# A minibinder interface with an Activator of Hsp90 ATPase homologue

The starting design is a helical minibinder of 91 residues. It sits against a Carnobacteriaceae protein, the Activator of Hsp90 ATPase homologue 1/2-like C-terminal domain-containing protein.

Target sequence: MLAEIKRSNDETVAEFHRDFPYPIEEVWTMLTDNDHLVKWFSELKIQELTEGGKLLFDMGNGSYEEMTITEVKIPTVWEFTWDENLIRFNLSENAEGTHLVLKEYMKEVTEHTARDIAGWHVCLDVISLLLANKTIENRQDKWEKVYPEYKKQLTK

Starting design: MSLEEAIEKLEELVEEAKEDLSEEKLKEMLNEVFKEFLRKQKLMILTFRMVYPGVNVVDFLLEHPEKFMEQAEDYKEEFLEIFKKYLKKFR

Co-folded model of the target and the binder:
Amino acid sequence: MLAEIKRSNDETVAEFHRDFPYPIEEVWTMLTDNDHLVKWFSELKIQELTEGGKLLFDMGNGSYEEMTITEVKIPTVWEFTWDENLIRFNLSENAEGTHLVLKEYMKEVTEHTARDIAGWHVCLDVISLLLANKTIENRQDKWEKVYPEYKKQLTK
Amino acid sequence: MSLEEAIEKLEELVEEAKEDLSEEKLKEMLNEVFKEFLRKQKLMILTFRMVYPGVNVVDFLLEHPEKFMEQAEDYKEEFLEIFKKYLKKFR
Repeated sequence: MLAEIKRSNDETVAEFHRDFPYPIEEVWTMLTDNDHLVKWFSELKIQELTEGGKLLFDMGNGSYEEMTITEVKIPTVWEFTWDENLIRFNLSENAEGTHLVLKEYMKEVTEHTARDIAGWHVCLDVISLLLANKTIENRQDKWEKVYPEYKKQLTK
Repeated sequence: MSLEEAIEKLEELVEEAKEDLSEEKLKEMLNEVFKEFLRKQKLMILTFRMVYPGVNVVDFLLEHPEKFMEQAEDYKEEFLEIFKKYLKKFR
């Protein structure tokens, strides 16, 4: 359930693995269709789903931050910039449905890194609930439960 | 400073601002506070949105200053100094 965190001299990678008992196209739509994306990350909007396209982040102050989509292979790969980091989704089919790998590539671990990794953990939990047609409840509580585990791993 | 001390200080500053400023001026001040803070700490707001999606950050701060400070814990001293700066300016 928790991401595996791999550290080297040049980068840190948080790697999540999740299995969904649904077709790959359904999981892909949840990730990349704006009407679905808004349900698990309401500030995000894909302007154009292509390499070099933009992922817009509503800053809440009348402006948008632009992330760059760096790779798209429909329906398996979606990669984009995230502040100074890189987020990569990989989908593959298995006997039971879809396997999802989310990687965050980080050149530096900062004071905020554990909070960001915990944020992505919760996003994946919300995606699972949405795919199951369940109500999203206690998102904050879910984050508060996992954040200390990531903080502990990163401060060793 | 501890997180608990920072929360208490933020709550005091919010109450002072509410007493000293009209609602319009208070929101104007907080917009300036967030402009300066978010320019420096973009990743904090990206992560904040993953925890509390769809909220107005000014309204959230006014209604739940302790929850905001918990998310901003790594930057608590910086946020308090920016808040004090603009409160003094707007008084």

The binder's third helix lies across a mixture of aromatic and charged target residues, including Phe57, Trp82, Asp116 and Trp120. The binder's fifth helix and the loop after it lie beside the target's His112, Arg115 and Trp143.

All structures here are computer models, and their binding is predicted rather than measured. Each design makes one substitution in the incumbent, the best design so far.

## The third helix and its neighbours

We begin with binder Gln71 to Trp, in the fifth helix, where the glutamine rests against the target's Trp143. The substitution seems not to matter for predicted binding, so the starting design stays.

The tryptophan keeps that contact and also reaches target Arg115. However, Arg115 loses its hydrogen bond to binder Glu70 and its salt bridge to binder Glu73, and binder Thr47 loses its bond to target Asp116. Gains and losses may cancel.

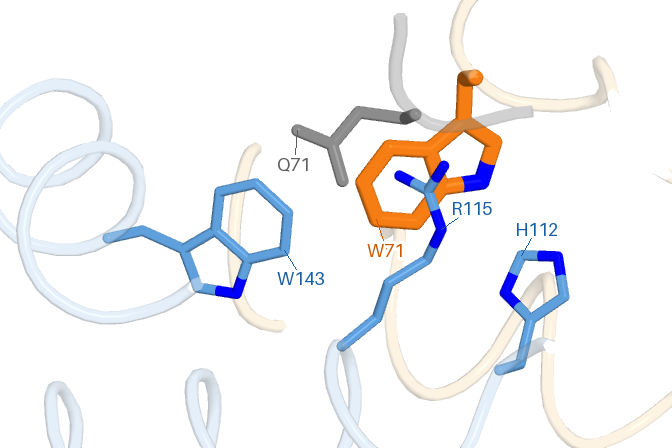
Gln71 to Trp beside target His112, Arg115 and Trp143, with the old side chain gray, the new one orange and target residues blue. Each close-up shows one of several predicted models, with close polar atoms joined by dashes; the text goes by what most predictions agree on, which may be fewer bonds.

Next is binder Met50 to Gln, in the third helix. The methionine nestles among the target's Phe41, Trp82, Asp116, Gly119, Trp120 and Cys123. This variant is predicted to bind worse and is set aside.

The model cannot place it reliably, so its contacts are unknown. Glutamine is close to methionine in size, but its amide would probably give up water and find few partners in this largely nonpolar pocket.

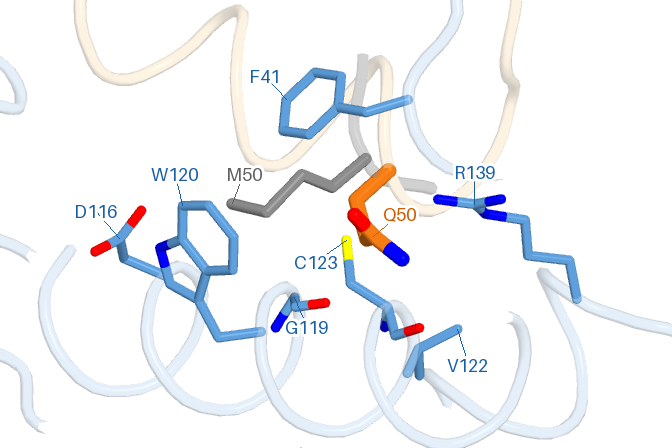
Met50 to Gln, laid onto the earlier design's pose, with target residues including Phe41, Trp120 and Cys123.

One turn back along the helix comes Leu46 to Asn. The leucine lies against the target's Phe57 and Trp82. Against the incumbent, this design likely loses on predicted binding.

No dependable pose emerges. A reasonable inference is that a small polar amide covers two aromatic rings less well than leucine does.

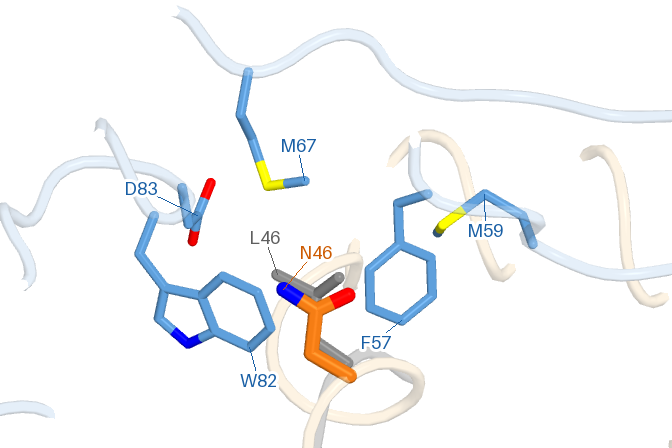
Leu46 to Asn, with target Phe57, Met59, Met67, Trp82 and Asp83.

Binder Gln71 to Val revisits the contact with target Trp143. The substitution seems to hurt predicted binding and is dropped.

Its placement is uncertain too. Glutamine and tryptophan both reach the target's ring, whereas valine may be too short. Its branching next to the backbone also tends to suit helices poorly.

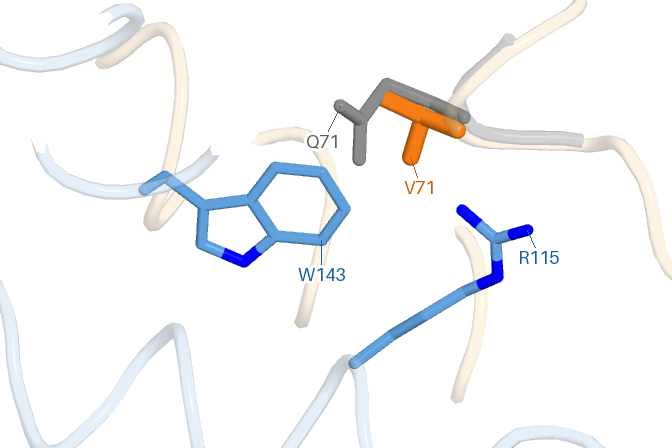
Gln71 to Val, with target Arg115 and Trp143.

In the binder loop after the third helix, Pro53 to Ile replaces a residue that leans on target Arg139. The variant is predicted to bind no differently, so proline stays.

Isoleucine keeps that contact and adds the target's Trp40, Phe41 and Ser42, while binder Tyr52 loses its hydrogen bond to target Gln140. Touching more residues does not by itself make a better interface.

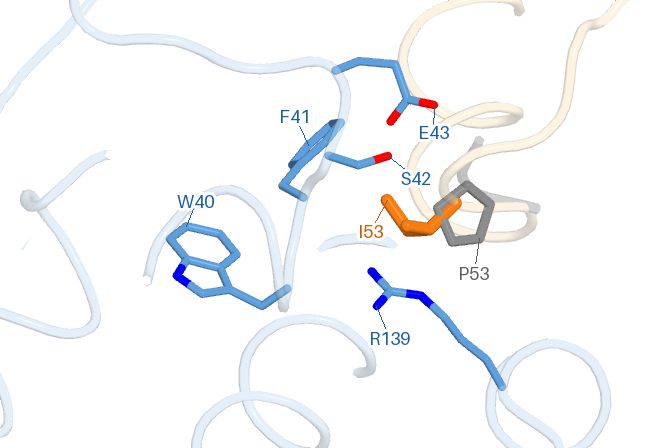
Pro53 to Ile, with target Trp40, Phe41, Ser42, Glu43 and Arg139.

Binder Leu46 to Asp again changes the side chain facing target Phe57 and Trp82. It likely loses to the incumbent on computed binding.

There is no trustworthy pose to inspect. A negative charge near target Asp83 could be unwelcome, but neutral asparagine also loses, so the simpler inference is that this position needs a nonpolar surface.

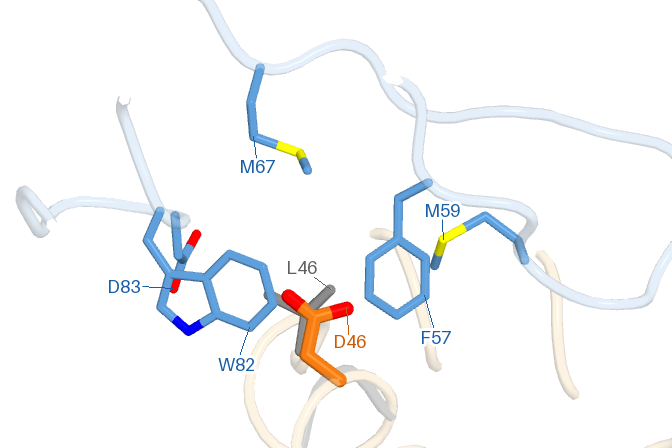
Leu46 to Asp, with target residues including Phe57, Trp82 and Asp83.

## Around the target's Arg115

Binder Glu70 to Asp shortens a side chain in the fifth helix. The glutamate bonds through its backbone to target Arg115 and lies near the like-charged target Glu144. The substitution seems to help predicted binding, and this design becomes the incumbent.

Aspartate has the same hydrogen bond and the same acidic neighbour, so the contacts do not explain the gain.

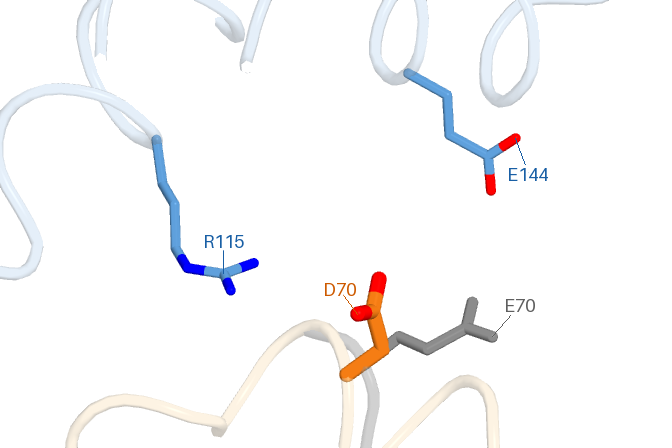
Glu70 to Asp, with target Arg115 and Glu144.

In the binder loop that follows, consider Asp74 to Phe. The aspartate forms a salt bridge with target Arg115 but also touches the negatively charged target Glu111. This variant is predicted to bind far better, and Phe74 is carried forward with Asp70.

The ring lies against both Glu111 and Arg115. It probably helps by removing repulsion while covering the hydrocarbon stems of these side chains, which together appear to outweigh the lost salt bridge. Charged residues can offer useful nonpolar surface.

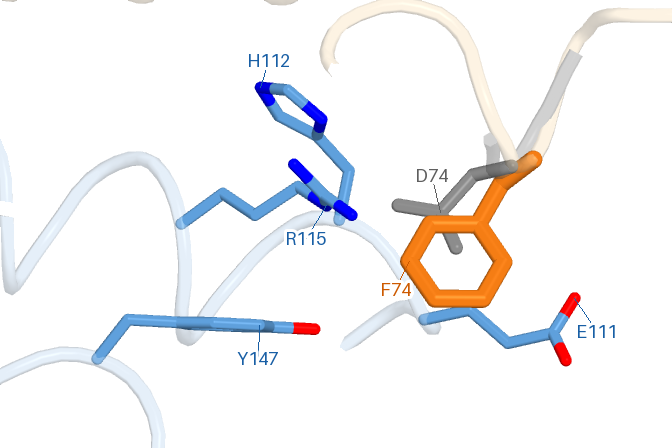
Asp74 to Phe, with target Glu111, His112, Arg115 and Tyr147.

## The second helix and the loop after the third

Binder Lys35 to Asn is in the second helix, where the lysine only grazes target Asn61. Against the incumbent, it likely wins on predicted binding, and Asn35 joins the retained substitutions.

The asparagine forms a hydrogen bond with Asn61. Nearby, binder Arg49 gains contact with target Met59 and a bond to the backbone of target Asp58, and binder Val57 pairs its backbone with that of target Gly60. The binder may settle better against this loop, through either the arrival of asparagine or the removal of lysine.

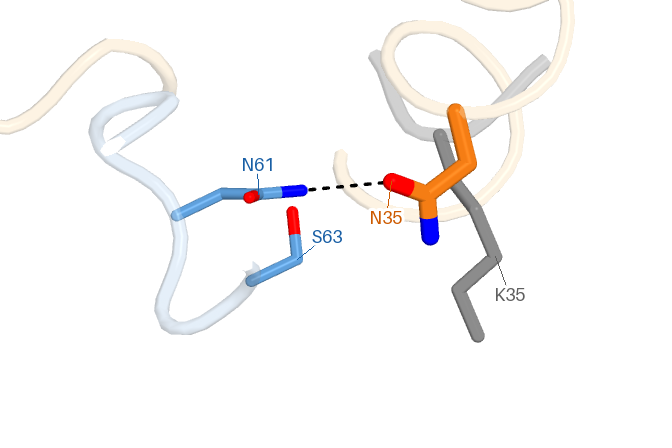
Lys35 to Asn, with target Asn61 and Ser63.

Binder Tyr52 to Asn changes a loop residue that rests on target Gln140. The substitution seems to hurt predicted binding severely and is rejected.

Asparagine only brushes the target's Glu43 and Gln140, and the newly gained contacts of binder Arg49 and Val57 disappear. The large ring may both cover Gln140 and brace this stretch of the binder.

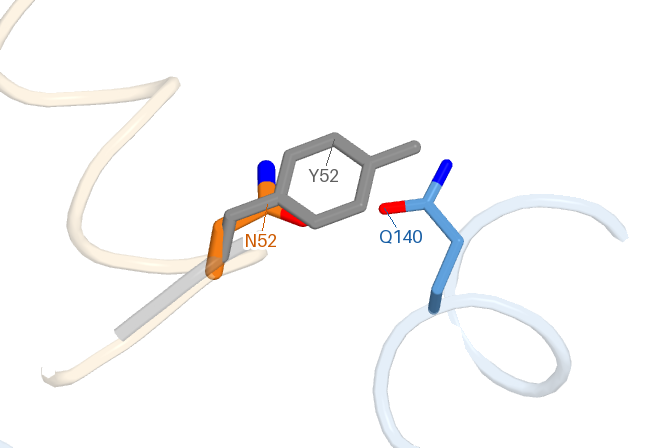
Tyr52 to Asn, with target Gln140.

Back in the second helix, binder Phe34 to Val replaces a ring lying on target Met59 and Asn61. The modelled interface binds worse, and the incumbent stays.

Valine makes no lasting contact with the target. Binder Ile45 and Arg49 also lose touch with Met59, and the backbone bond between binder Val57 and target Gly60 goes. Valine is probably too small to support the cluster around this target loop.

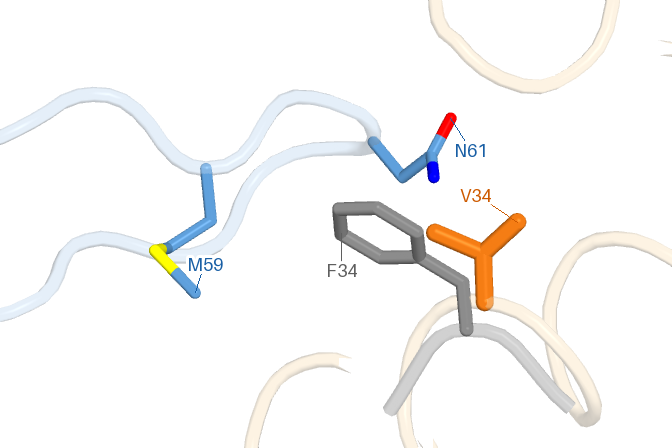
Phe34 to Val, with target Met59 and Asn61.

Binder Phe34 to Tyr adds a hydroxyl to the same ring over target Met59 and Asn61. It likely ties with the incumbent on predicted binding, so phenylalanine remains.

Tyrosine preserves both contacts and adds a hydrogen bond to the Met59 backbone. Taken with valine, this suggests that the ring does the work, while the extra bond may merely replace one to water.

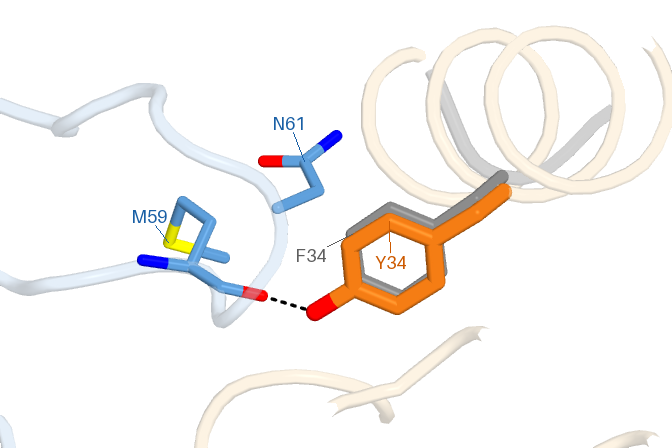
Phe34 to Tyr, with target Met59 and Asn61.

## The central pocket and its flanks

Binder Tyr75 to His alters a loop residue that sits against target His112. The substitution seems to do great harm to predicted binding and is discarded.

Histidine finds no stable partner on the target, and binder Lys42 and Leu46 lose contact with target Asp83. The smaller, more polar ring may fail to anchor this flank, with effects reaching the third helix.

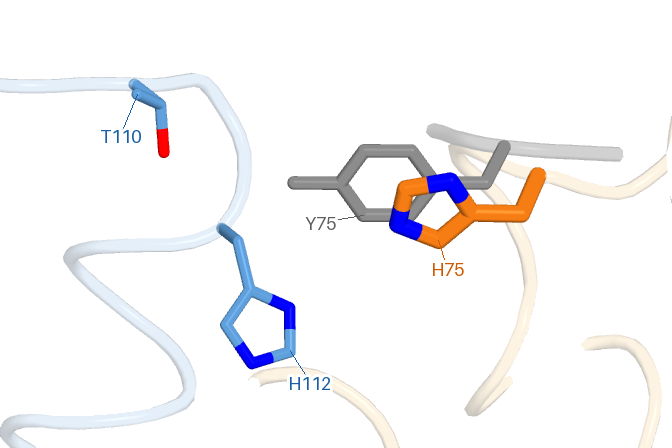
Tyr75 to His, with target Thr110 and His112.

Binder Met50 to Tyr returns to the pocket where methionine meets the target's Phe41, Trp82 and Trp120. This variant is predicted to bind far worse, and methionine is kept.

The binder shifts on the target. Tyrosine lies outside the pocket, against target Arg139 and bonded to the backbone of target Ile136, while binder Leu43 loses target Asp83 and His112. The rigid ring is probably too bulky to enter. With the glutamine result, this suggests that the pocket selects for both shape and nonpolar character.

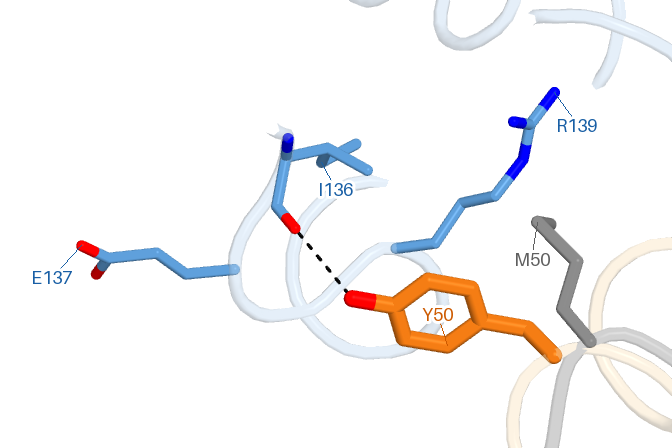
Met50 to Tyr, with the old binder laid onto the new pose beside target Ile136, Glu137 and Arg139.

Binder Asn35 to Leu replaces the amide that bonds to target Asn61. Against the incumbent, it likely ties on computed binding, so asparagine stays.

Leucine just skims the target's Asn61 and Ser63, and binder Arg49 loses its contacts with target Asp58 and Met59. Neither those contacts nor the bond to Asn61 therefore looks essential. The earlier gain here may owe more to removing the long, charged lysine.

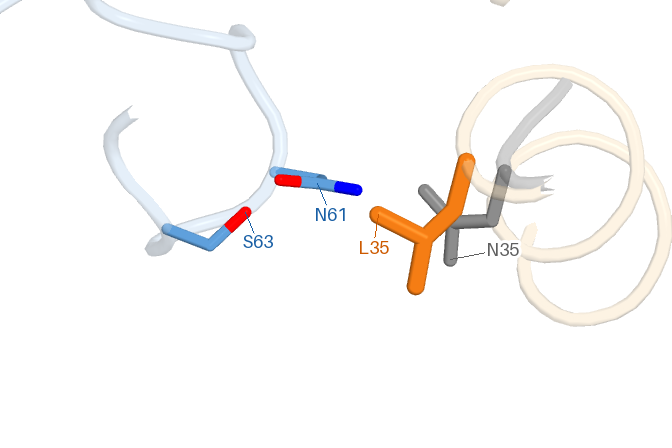
Asn35 to Leu, with target Asn61 and Ser63.

## The whole interface

The best design combines Glu70 to Asp, Asp74 to Phe and Lys35 to Asn. It is predicted to bind far better than the start, and its interface is modelled with confidence.

Final design: MSLEEAIEKLEELVEEAKEDLSEEKLKEMLNEVFNEFLRKQKLMILTFRMVYPGVNVVDFLLEHPEKFMDQAEFYKEEFLEIFKKYLKKFR

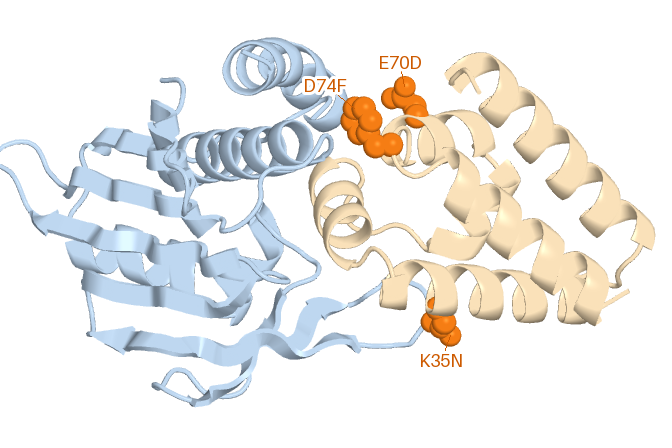
The final complex, with the target pale blue, the binder pale orange and side chains that differ from the start as orange spheres.

The predictions favor a nonpolar centre on the binder's third helix: flexible Met50 in the pocket, and Leu46 against target Phe57 and Trp82. Around it they favor aromatic binder residues, with Phe or Tyr at 34 over target Met59, Tyr52 on target Gln140, Tyr75 on target His112, and Phe74 across target Glu111 and Arg115.

Elsewhere on the binder, the predictions prefer Asp to Glu at 70, Asn or Leu to Lys at 35, and Gln or Trp to Val at 71, while 53 accepts Pro or Ile. They disfavor small polar residues at 46, an amide or a bulky ring at 50, an acid at 74, and smaller replacements for the rings at 34, 52 and 75.